# Design review: a minibinder for a Streptomyces AsnC family protein

Target sequence: MRVDPAALGWETEGFIEIYCSRNTSPDAIKQGLARYPEIASASTVTGEADAVVQVFAADMRHFEQVLERIAGEPYVERTKSVLVLSPLLRRYSAEAPPA

Starting binder sequence: SAEELAEMKRRVRERMERILGYLLELAESEEQKRELDAFFDAWFRYLDAIEGAPYLLMHQMREALQARFPGLMDQLMEAVRASQ

Modelled complex:
């Protein structure tokens, strides 16, 4: 059997911290982020960032495209991101929902 | 947009179909082939129903495959390494 290795490449998971312009409401962030099907979750957070977004993309290039699009949103001043290299523990996401 | 979501679902389905095809080639019995078809049919229905995050679903499906068919997944990953 011949297998194309690219067909079996793992999808790319990452987290994007969003730093917004002054007077950006959580609703404005939510409405802007709703346009991105790649986003698995988004939350406003305490600390320096205004929101943290979990993204699953087809590959690294796709993740970079999502990052660039989010960074270009009018309410976003800057972003910081990290990619997941190896998940160490996932209790709540390790099981598929039933069909 | 709804068009972007639909395109991503199509790409995820294509990837799922390729993985299924490889696993069916490795399957050693008709019962195992039926189990694979049922497993993927359930995930295809889930893919059709979601309103976002198709690549999260892809990730979840790959984890579920490893849990449900560990021997076949090990064989597939060995075949991938041998082809490099």
């Amino acid at each position: 059997m011949r297998v194309d290795p690219a067909a079996l490449g793992w999808e790319t998971e990452g987290f994007i911290e969003i730093y917004c312009s002054r007077n950006t409401s959580p609703d404005a962030i939510k409405q802007g982020l709703a346009r991105y099907p790649e986003i698995a979750s988004a939350s406003t957070v305490t600390g320096e960032a205004d929101a943290v977004v979990q993204v699953f993309a087809a590959d690294m290039r796709h993740f970079e495209q999502v990052l660039e699009r989010i960074a270009g949103e009018p309410y976003v001043e800057r972003t910081k991101s990290v990619l997941v290299l190896s998940p160490l523990l996932r209790r709540y996401s390790a099981e598929a929902p039933p069909a | 947009s709804a068009e972007e979501l639909a395109e991503m679902k199509r790409r995820v389905r294509e990837r799922m179909e390729r993985i299924l095809g490889y696993l069916l080639e490795l399957a050693e019995s008709e019962e195992q082939k039926r189990e694979l078809d049922a497993f993927f049919d359930a995930w295809f229905r889930y893919l059709d129903a979601i309103e976002g995050a198709p690549y999260l679903l892809m990730h979840q499906m790959r984890e579920a495959l490893q849990a449900r068919f560990p021997g076949l997944m090990d064989q597939l990953m060995e075949a991938v390494r041998a082809s490099q």

All structures and effects on binding described here are computed, and none has been measured.

## 1. Ala42→Ser + Tyr46→Arg

In helix 2 of the starting binder, the first reference, Ala42 has no lasting target contact and Tyr46 rests on target Pro97. The candidate ranks better and becomes the reference. Ser42 stays free, while Arg46 grazes target Ala94 and Glu95. A positive charge near that glutamate may help, but neither edit is tested alone.

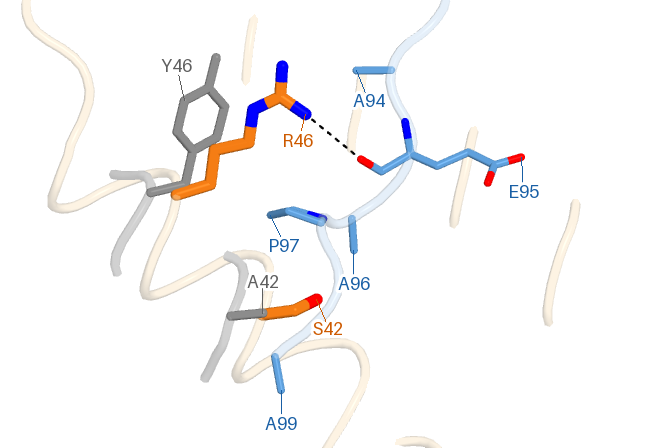
Tyr46→Arg + Ala42→Ser near target Ala94, Glu95 and Pro97, with old side chains gray, new ones orange and target residues blue. Here and below, any dashes link polar atoms that lie close in one sampled model; some don't hold up in repeat predictions, and the text doesn't count them.

## 2. Tyr22→Phe + Leu76→Met

Binder Tyr22 touches target Met1 and Val3 and hydrogen-bonds to the Asp4 backbone; binder Leu76 meets target Val3 and Leu8. Predicted affinity is essentially unchanged, so the reference stays. Phe22 loses the hydrogen bond and contacts target Val3 and Leu8, while Met76 keeps only the latter. The new nonpolar contact may offset the losses.

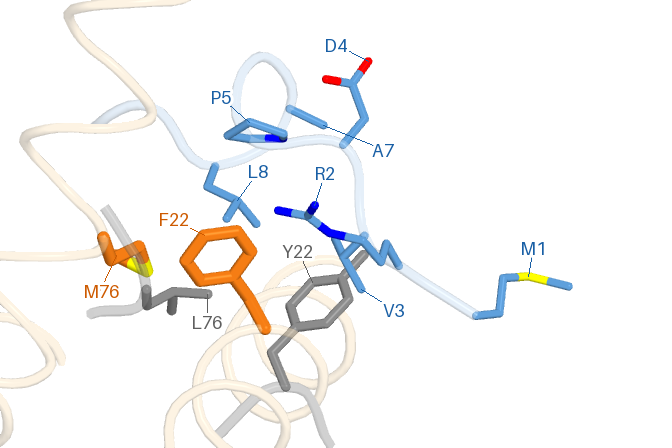
Tyr22→Phe + Leu76→Met beside target Met1, Val3, Asp4 and Leu8.

## 3. Ala53→Val + Tyr55→Phe

Ala53, in a binder loop, touches target Ala40 and shares a backbone hydrogen bond with Pro37. In helix 3, Tyr55 lies against target Glu11, Phe56, Ala57, Ala58 and His62. The pair ranks far worse. Val53 keeps alanine's contacts, but Phe55 loses target Glu11. A branched valine may crowd the loop, or the tyrosine hydroxyl may matter.

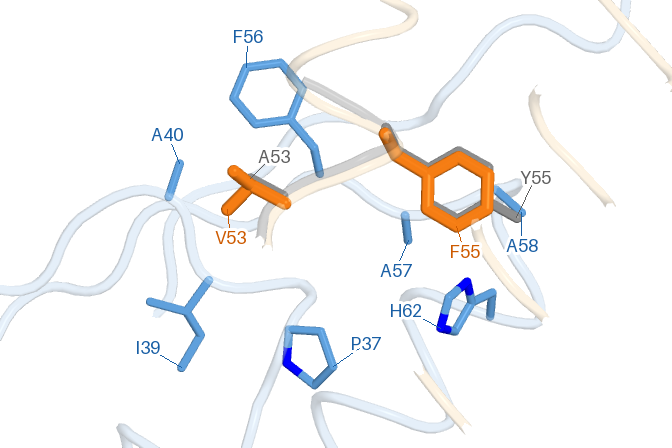
Ala53→Val + Tyr55→Phe with target Pro37, Ala40, Phe56 and His62.

## 4. Met8→Leu + Arg15→Val

In helix 1, binder Met8 contacts target Pro37, Glu38 and His62, while binder Arg15 touches target Ala7 and hydrogen-bonds to the Gly9 backbone. Predicted affinity is higher, and both edits join the reference. The leucine retains methionine's partners, and Val15 keeps target Ala7 without the hydrogen bond. Less flexible side chains may cost less to hold in place, though either edit could be responsible.

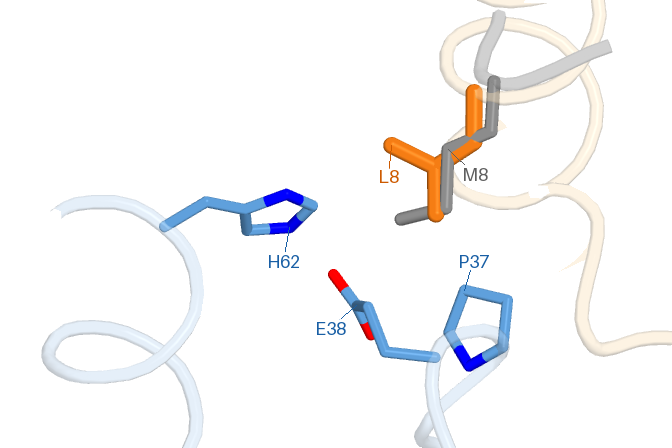
Met8→Leu against target Pro37, Glu38 and His62.

## 5. Arg62→Gln

From binder helix 3, Arg62 hydrogen-bonds to the target backbone at Ala7 and Gly9, lies against Trp10 and forms a salt bridge with Glu11. The candidate ranks worse. Gln62 only brushes target Leu8, Gly9 and Glu11. Shorter and neutral, it probably cannot replace a guanidinium group that serves backbone carbonyls and a carboxylate together.

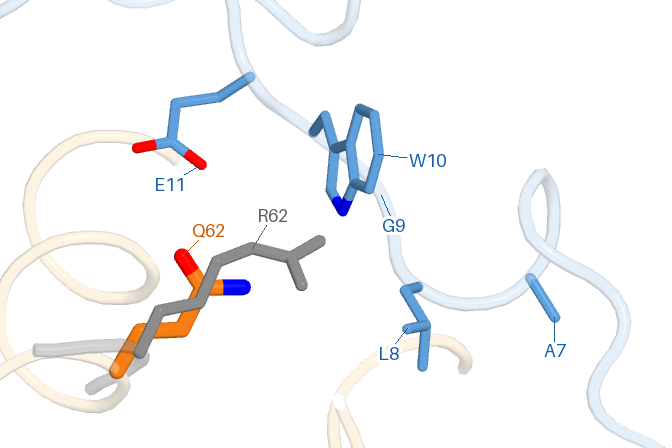
Arg62→Gln beside target Ala7, Gly9, Trp10 and Glu11.

## 6. Glu25→Lys + Arg62→Val

Binder Glu25 touches target Met1, and Arg62 engages target Ala7, Gly9, Trp10 and Glu11. Predicted affinity is much lower. Neither new residue holds a target contact. Losing the arginine's network is a likely cause, given candidate 5, although the charge reversal at position 25 may contribute.

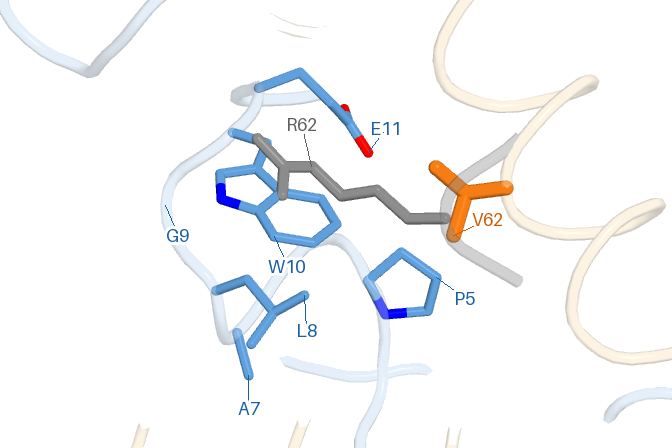
Arg62→Val with target Ala7, Gly9, Trp10 and Glu11.

## 7. Leu56→Ile + Ala64→Phe

In helix 3, Leu56 sits against target Ala40 and Phe56, whereas binder Ala64 has no stable partner on the target. This candidate ranks far worse. Its placement on the target is too uncertain for contacts to explain the result. Isoleucine's branching or phenylalanine's bulk might disturb the helix.

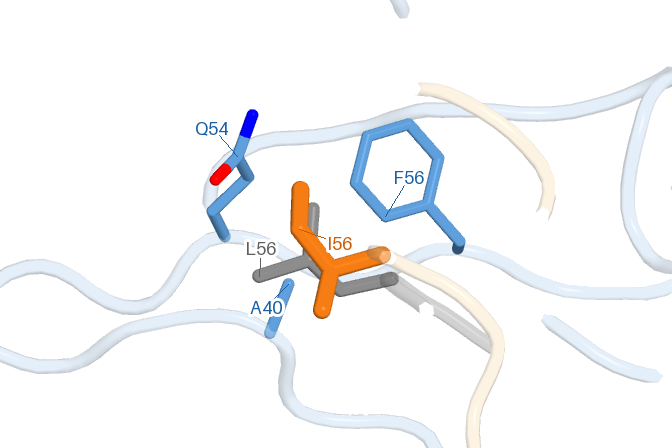
Leu56→Ile near target Ala40, Gln54 and Phe56.

## 8. Glu14→Asp

Glu14, in binder helix 1, makes no sustained contact with the target. The ranking is about level, and the edit is not kept. Asp14 also stays clear, so shortening this acid probably leaves the interface alone.

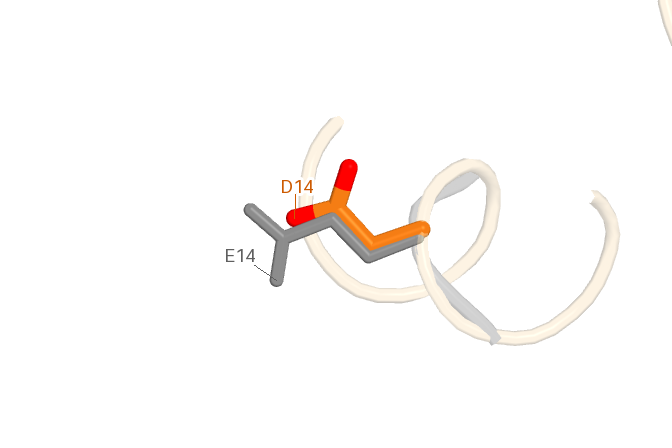
Glu14→Asp, with no target residue near enough to draw.

## 9. Leu56→Arg + Arg62→Thr

Leu56 contacts target Ala40 and Phe56, while Arg62 bonds to target Ala7, Gly9 and Glu11. Predicted affinity is far lower. Arg56 preserves leucine's contacts, but Thr62 merely skims target Glu11. The lost Arg62 network is the likelier explanation, though the edits come together.

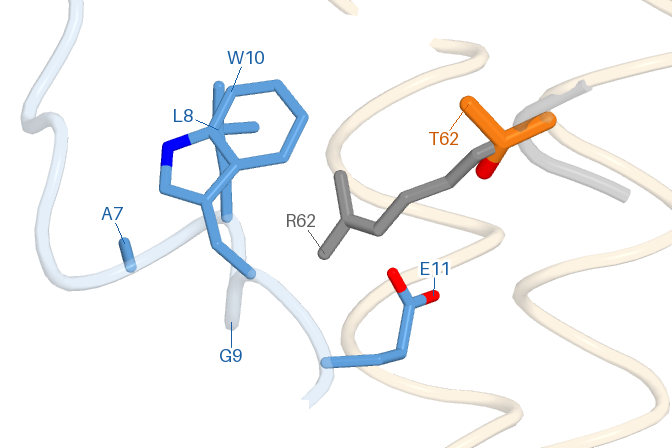
Arg62→Thr beside target Ala7, Gly9, Trp10 and Glu11.

## 10. Tyr22→Trp + Arg62→Tyr

Tyr22 meets target Met1, Val3 and the Asp4 backbone; Arg62 holds the target loop around Trp10. The combination ranks worse. Trp22 extends its contacts to target Ala7 and Leu8 but drops the hydrogen bond, and Tyr62 retains only target Trp10. Broader aromatic contact apparently does not repay the lost polar bonds.

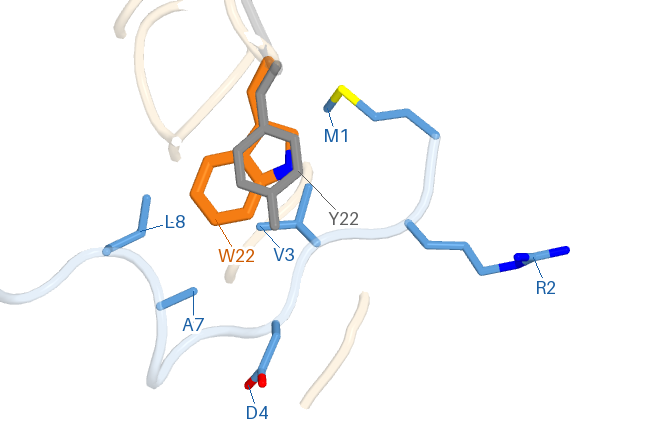
Tyr22→Trp among target Met1, Val3, Asp4, Ala7 and Leu8.

## 11. Met77→Ile

Met77, in binder helix 4, leans on target Leu8. Predicted affinity hardly moves, and the reference stands. Ile77 only just reaches that leucine, suggesting that this contact contributes little.

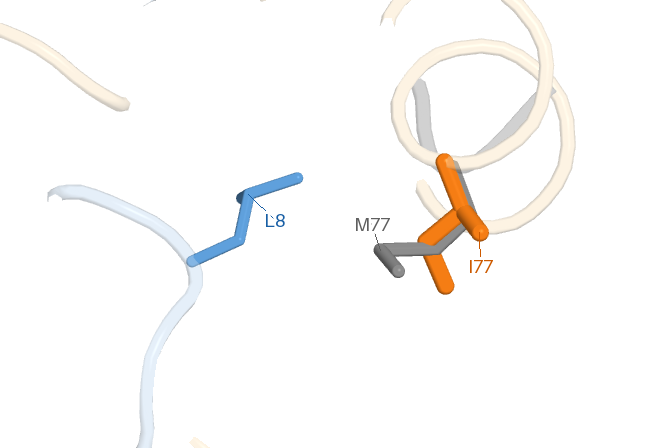
Met77→Ile next to target Leu8.

## 12. Arg18→Gln + Leu56→Arg

Binder Arg18 forms a salt bridge with target Asp4 and touches Ala7; binder Leu56 rests on target Ala40 and Phe56. The candidate ranks about the same and is not adopted. Both new residues keep the nonpolar contacts, but the salt bridge disappears. Unless the edits offset each other, that bridge seems dispensable, and arginine's hydrocarbon stem can stand in for leucine.

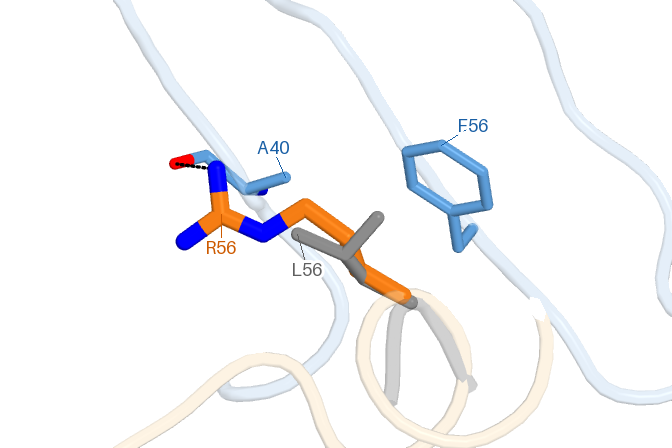
Leu56→Arg against target Ala40 and Phe56.

## 13. Leu8→Glu + Ala53→Tyr

Binder Leu8 covers target Pro37, Glu38 and His62, and binder Ala53 adjoins target Pro37 and Ala40. The result is a much lower predicted affinity. The binder shifts: Glu8 only grazes target Ala58, while Tyr53 takes over the leucine's former partners and hydrogen-bonds to the target Phe56 backbone. Repulsion from target Glu38 and crowding by the tyrosine are both plausible causes.

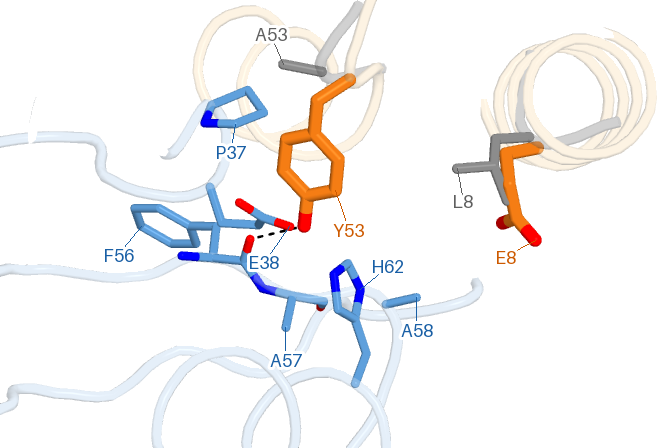
Leu8→Glu + Ala53→Tyr near target Pro37, Glu38, Phe56 and His62, with the old binder overlaid on the new pose.

## 14. Leu26→Ser

Leu26, in binder helix 1, lies against target Met1. The edit ranks worse. Ser26 makes no lasting contact, and binder Glu25 also lets go of the methionine. Serine is probably too small and polar to cover this hydrophobic side chain.

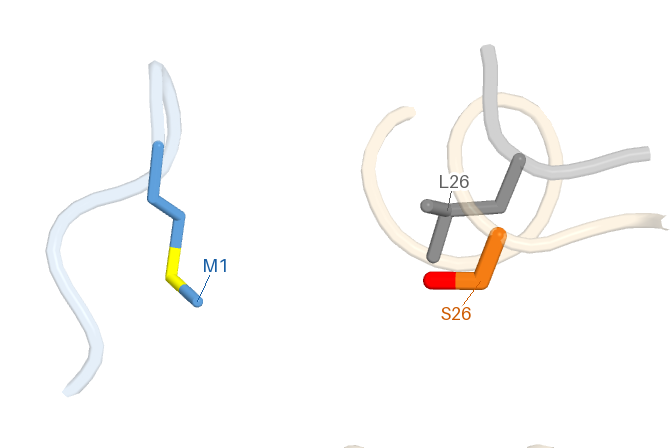
Leu26→Ser beside target Met1.

## 15. Ala53→Glu

Binder Ala53 touches target Ala40 and bonds backbone to backbone with Pro37. Predicted affinity is far lower. Glu53 keeps the bond but loses target Ala40, and binder Ser1, Glu4 and Leu5 lose contacts at target Arg35 and Pro37. A larger, charged residue seems to fit poorly where the backbones approach so closely.

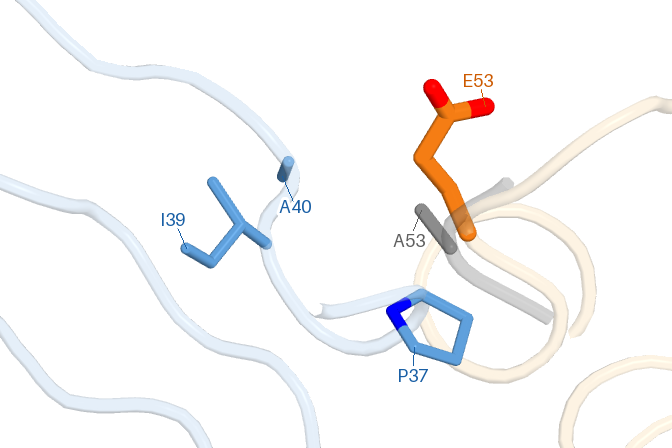
Ala53→Glu with target Pro37, Ile39 and Ala40.

## 16. Leu5→Thr

Early in helix 1, Leu5 touches target Pro37. The candidate ranks roughly level with the reference, which is retained. Thr5 makes only a glancing contact, so a large nonpolar group appears unnecessary here.

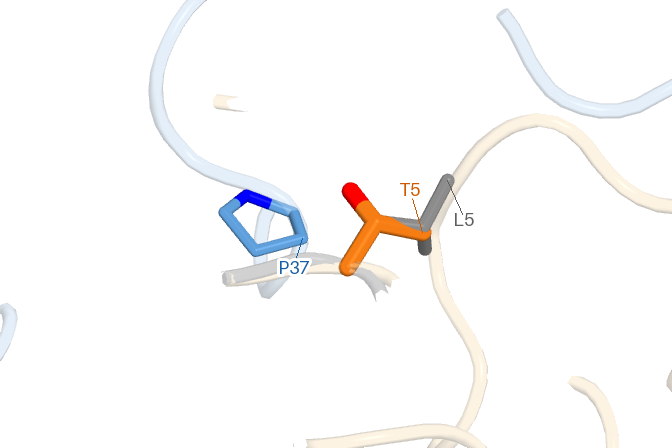
Leu5→Thr next to target Pro37.

## 17. Leu8→Phe + Met58→Ile

Binder Leu8 meets target Pro37, Glu38 and His62, and binder Met58 lies along target Glu11. Together the edits rank far worse. Phe8 keeps the same partners, while Ile58 leaves the glutamate and brushes target Leu8; binder Tyr55 also loses target Glu11. The ring may be too bulky, or isoleucine may unsettle helix 3.

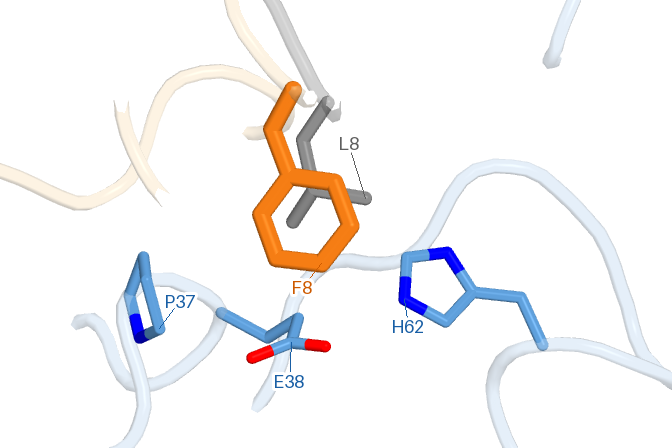
Leu8→Phe against target Pro37, Glu38 and His62.

## 18. Ser83→Gln

Ser83, near the end of binder helix 4, scarcely reaches target Val3. Predicted affinity is higher, making this candidate the reference. Gln83 lies against target Arg2 and Val3 and hydrogen-bonds to the Val3 backbone. Its extra length probably brings a polar group within bonding distance.

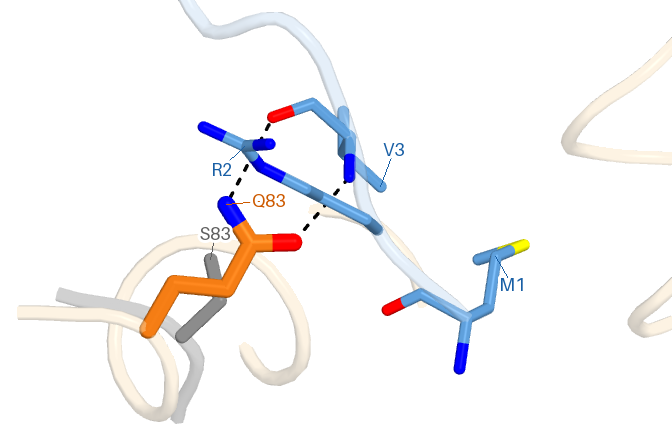
Ser83→Gln beside target Met1, Arg2 and Val3.

## 19. Leu56→Phe

Binder Leu56 contacts target Ala40 and Phe56. The candidate ranks worse than the reference. The new ring touches the same residues, while binder His59 loses a hydrogen bond to target Glu11. A rigid ring may adapt less well here than leucine or flexible arginine.

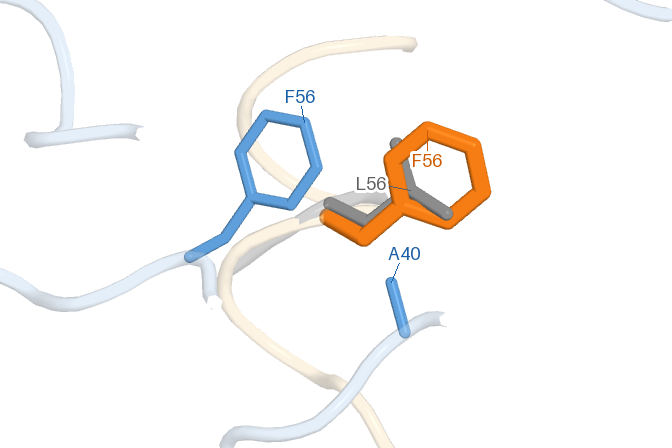
Binder Leu56→Phe against target Ala40 and Phe56.

## The resulting design

Candidate 18 is the best overall and ranks far better than the start. It carries Met8→Leu + Arg15→Val + Ala42→Ser + Tyr46→Arg + Ser83→Gln, and its interface is predicted with confidence.

Final binder sequence: SAEELAELKRRVREVMERILGYLLELAESEEQKRELDAFFDSWFRRLDAIEGAPYLLMHQMREALQARFPGLMDQLMEAVRAQQ

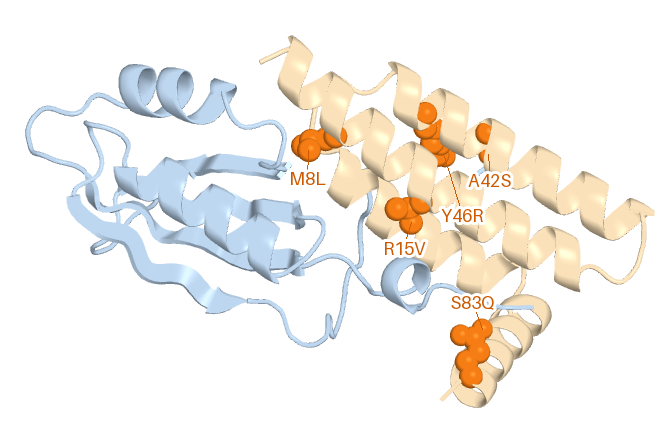
The final complex, with the target pale blue, the binder pale orange and side chains that differ from the start as orange spheres.

## What this target wants from a binder

Along the target's N-terminal segment, the predictions favor nonpolar cover combined with hydrogen bonds to the backbone. Binder Arg62 links target Ala7, Gly9 and Glu11, and every candidate replacing it ranks worse. Single edits also support hydrophobic Leu26 against target Met1 and long, polar Gln83 at target Val3.

Around target Pro37, Ala40 and Phe56, the predictions favor a small alanine at binder position 53 and leucine at 56, where arginine also seems tolerated. Binder Leu8, Val15, Arg46, Tyr55 and Met58 belong to the preferred interface, although their support comes only from paired edits. Binder positions 5, 14 and 77 accept the substitutions tried.

The predictions argue against shortening or neutralizing Arg62, putting a small polar residue at 26, enlarging Ala53 or placing phenylalanine at 56. An acid or ring at binder position 8 is also suspect. Keeping the same contact partners is not enough, since predicted affinity can fall even when the new side chain touches everything the old one does.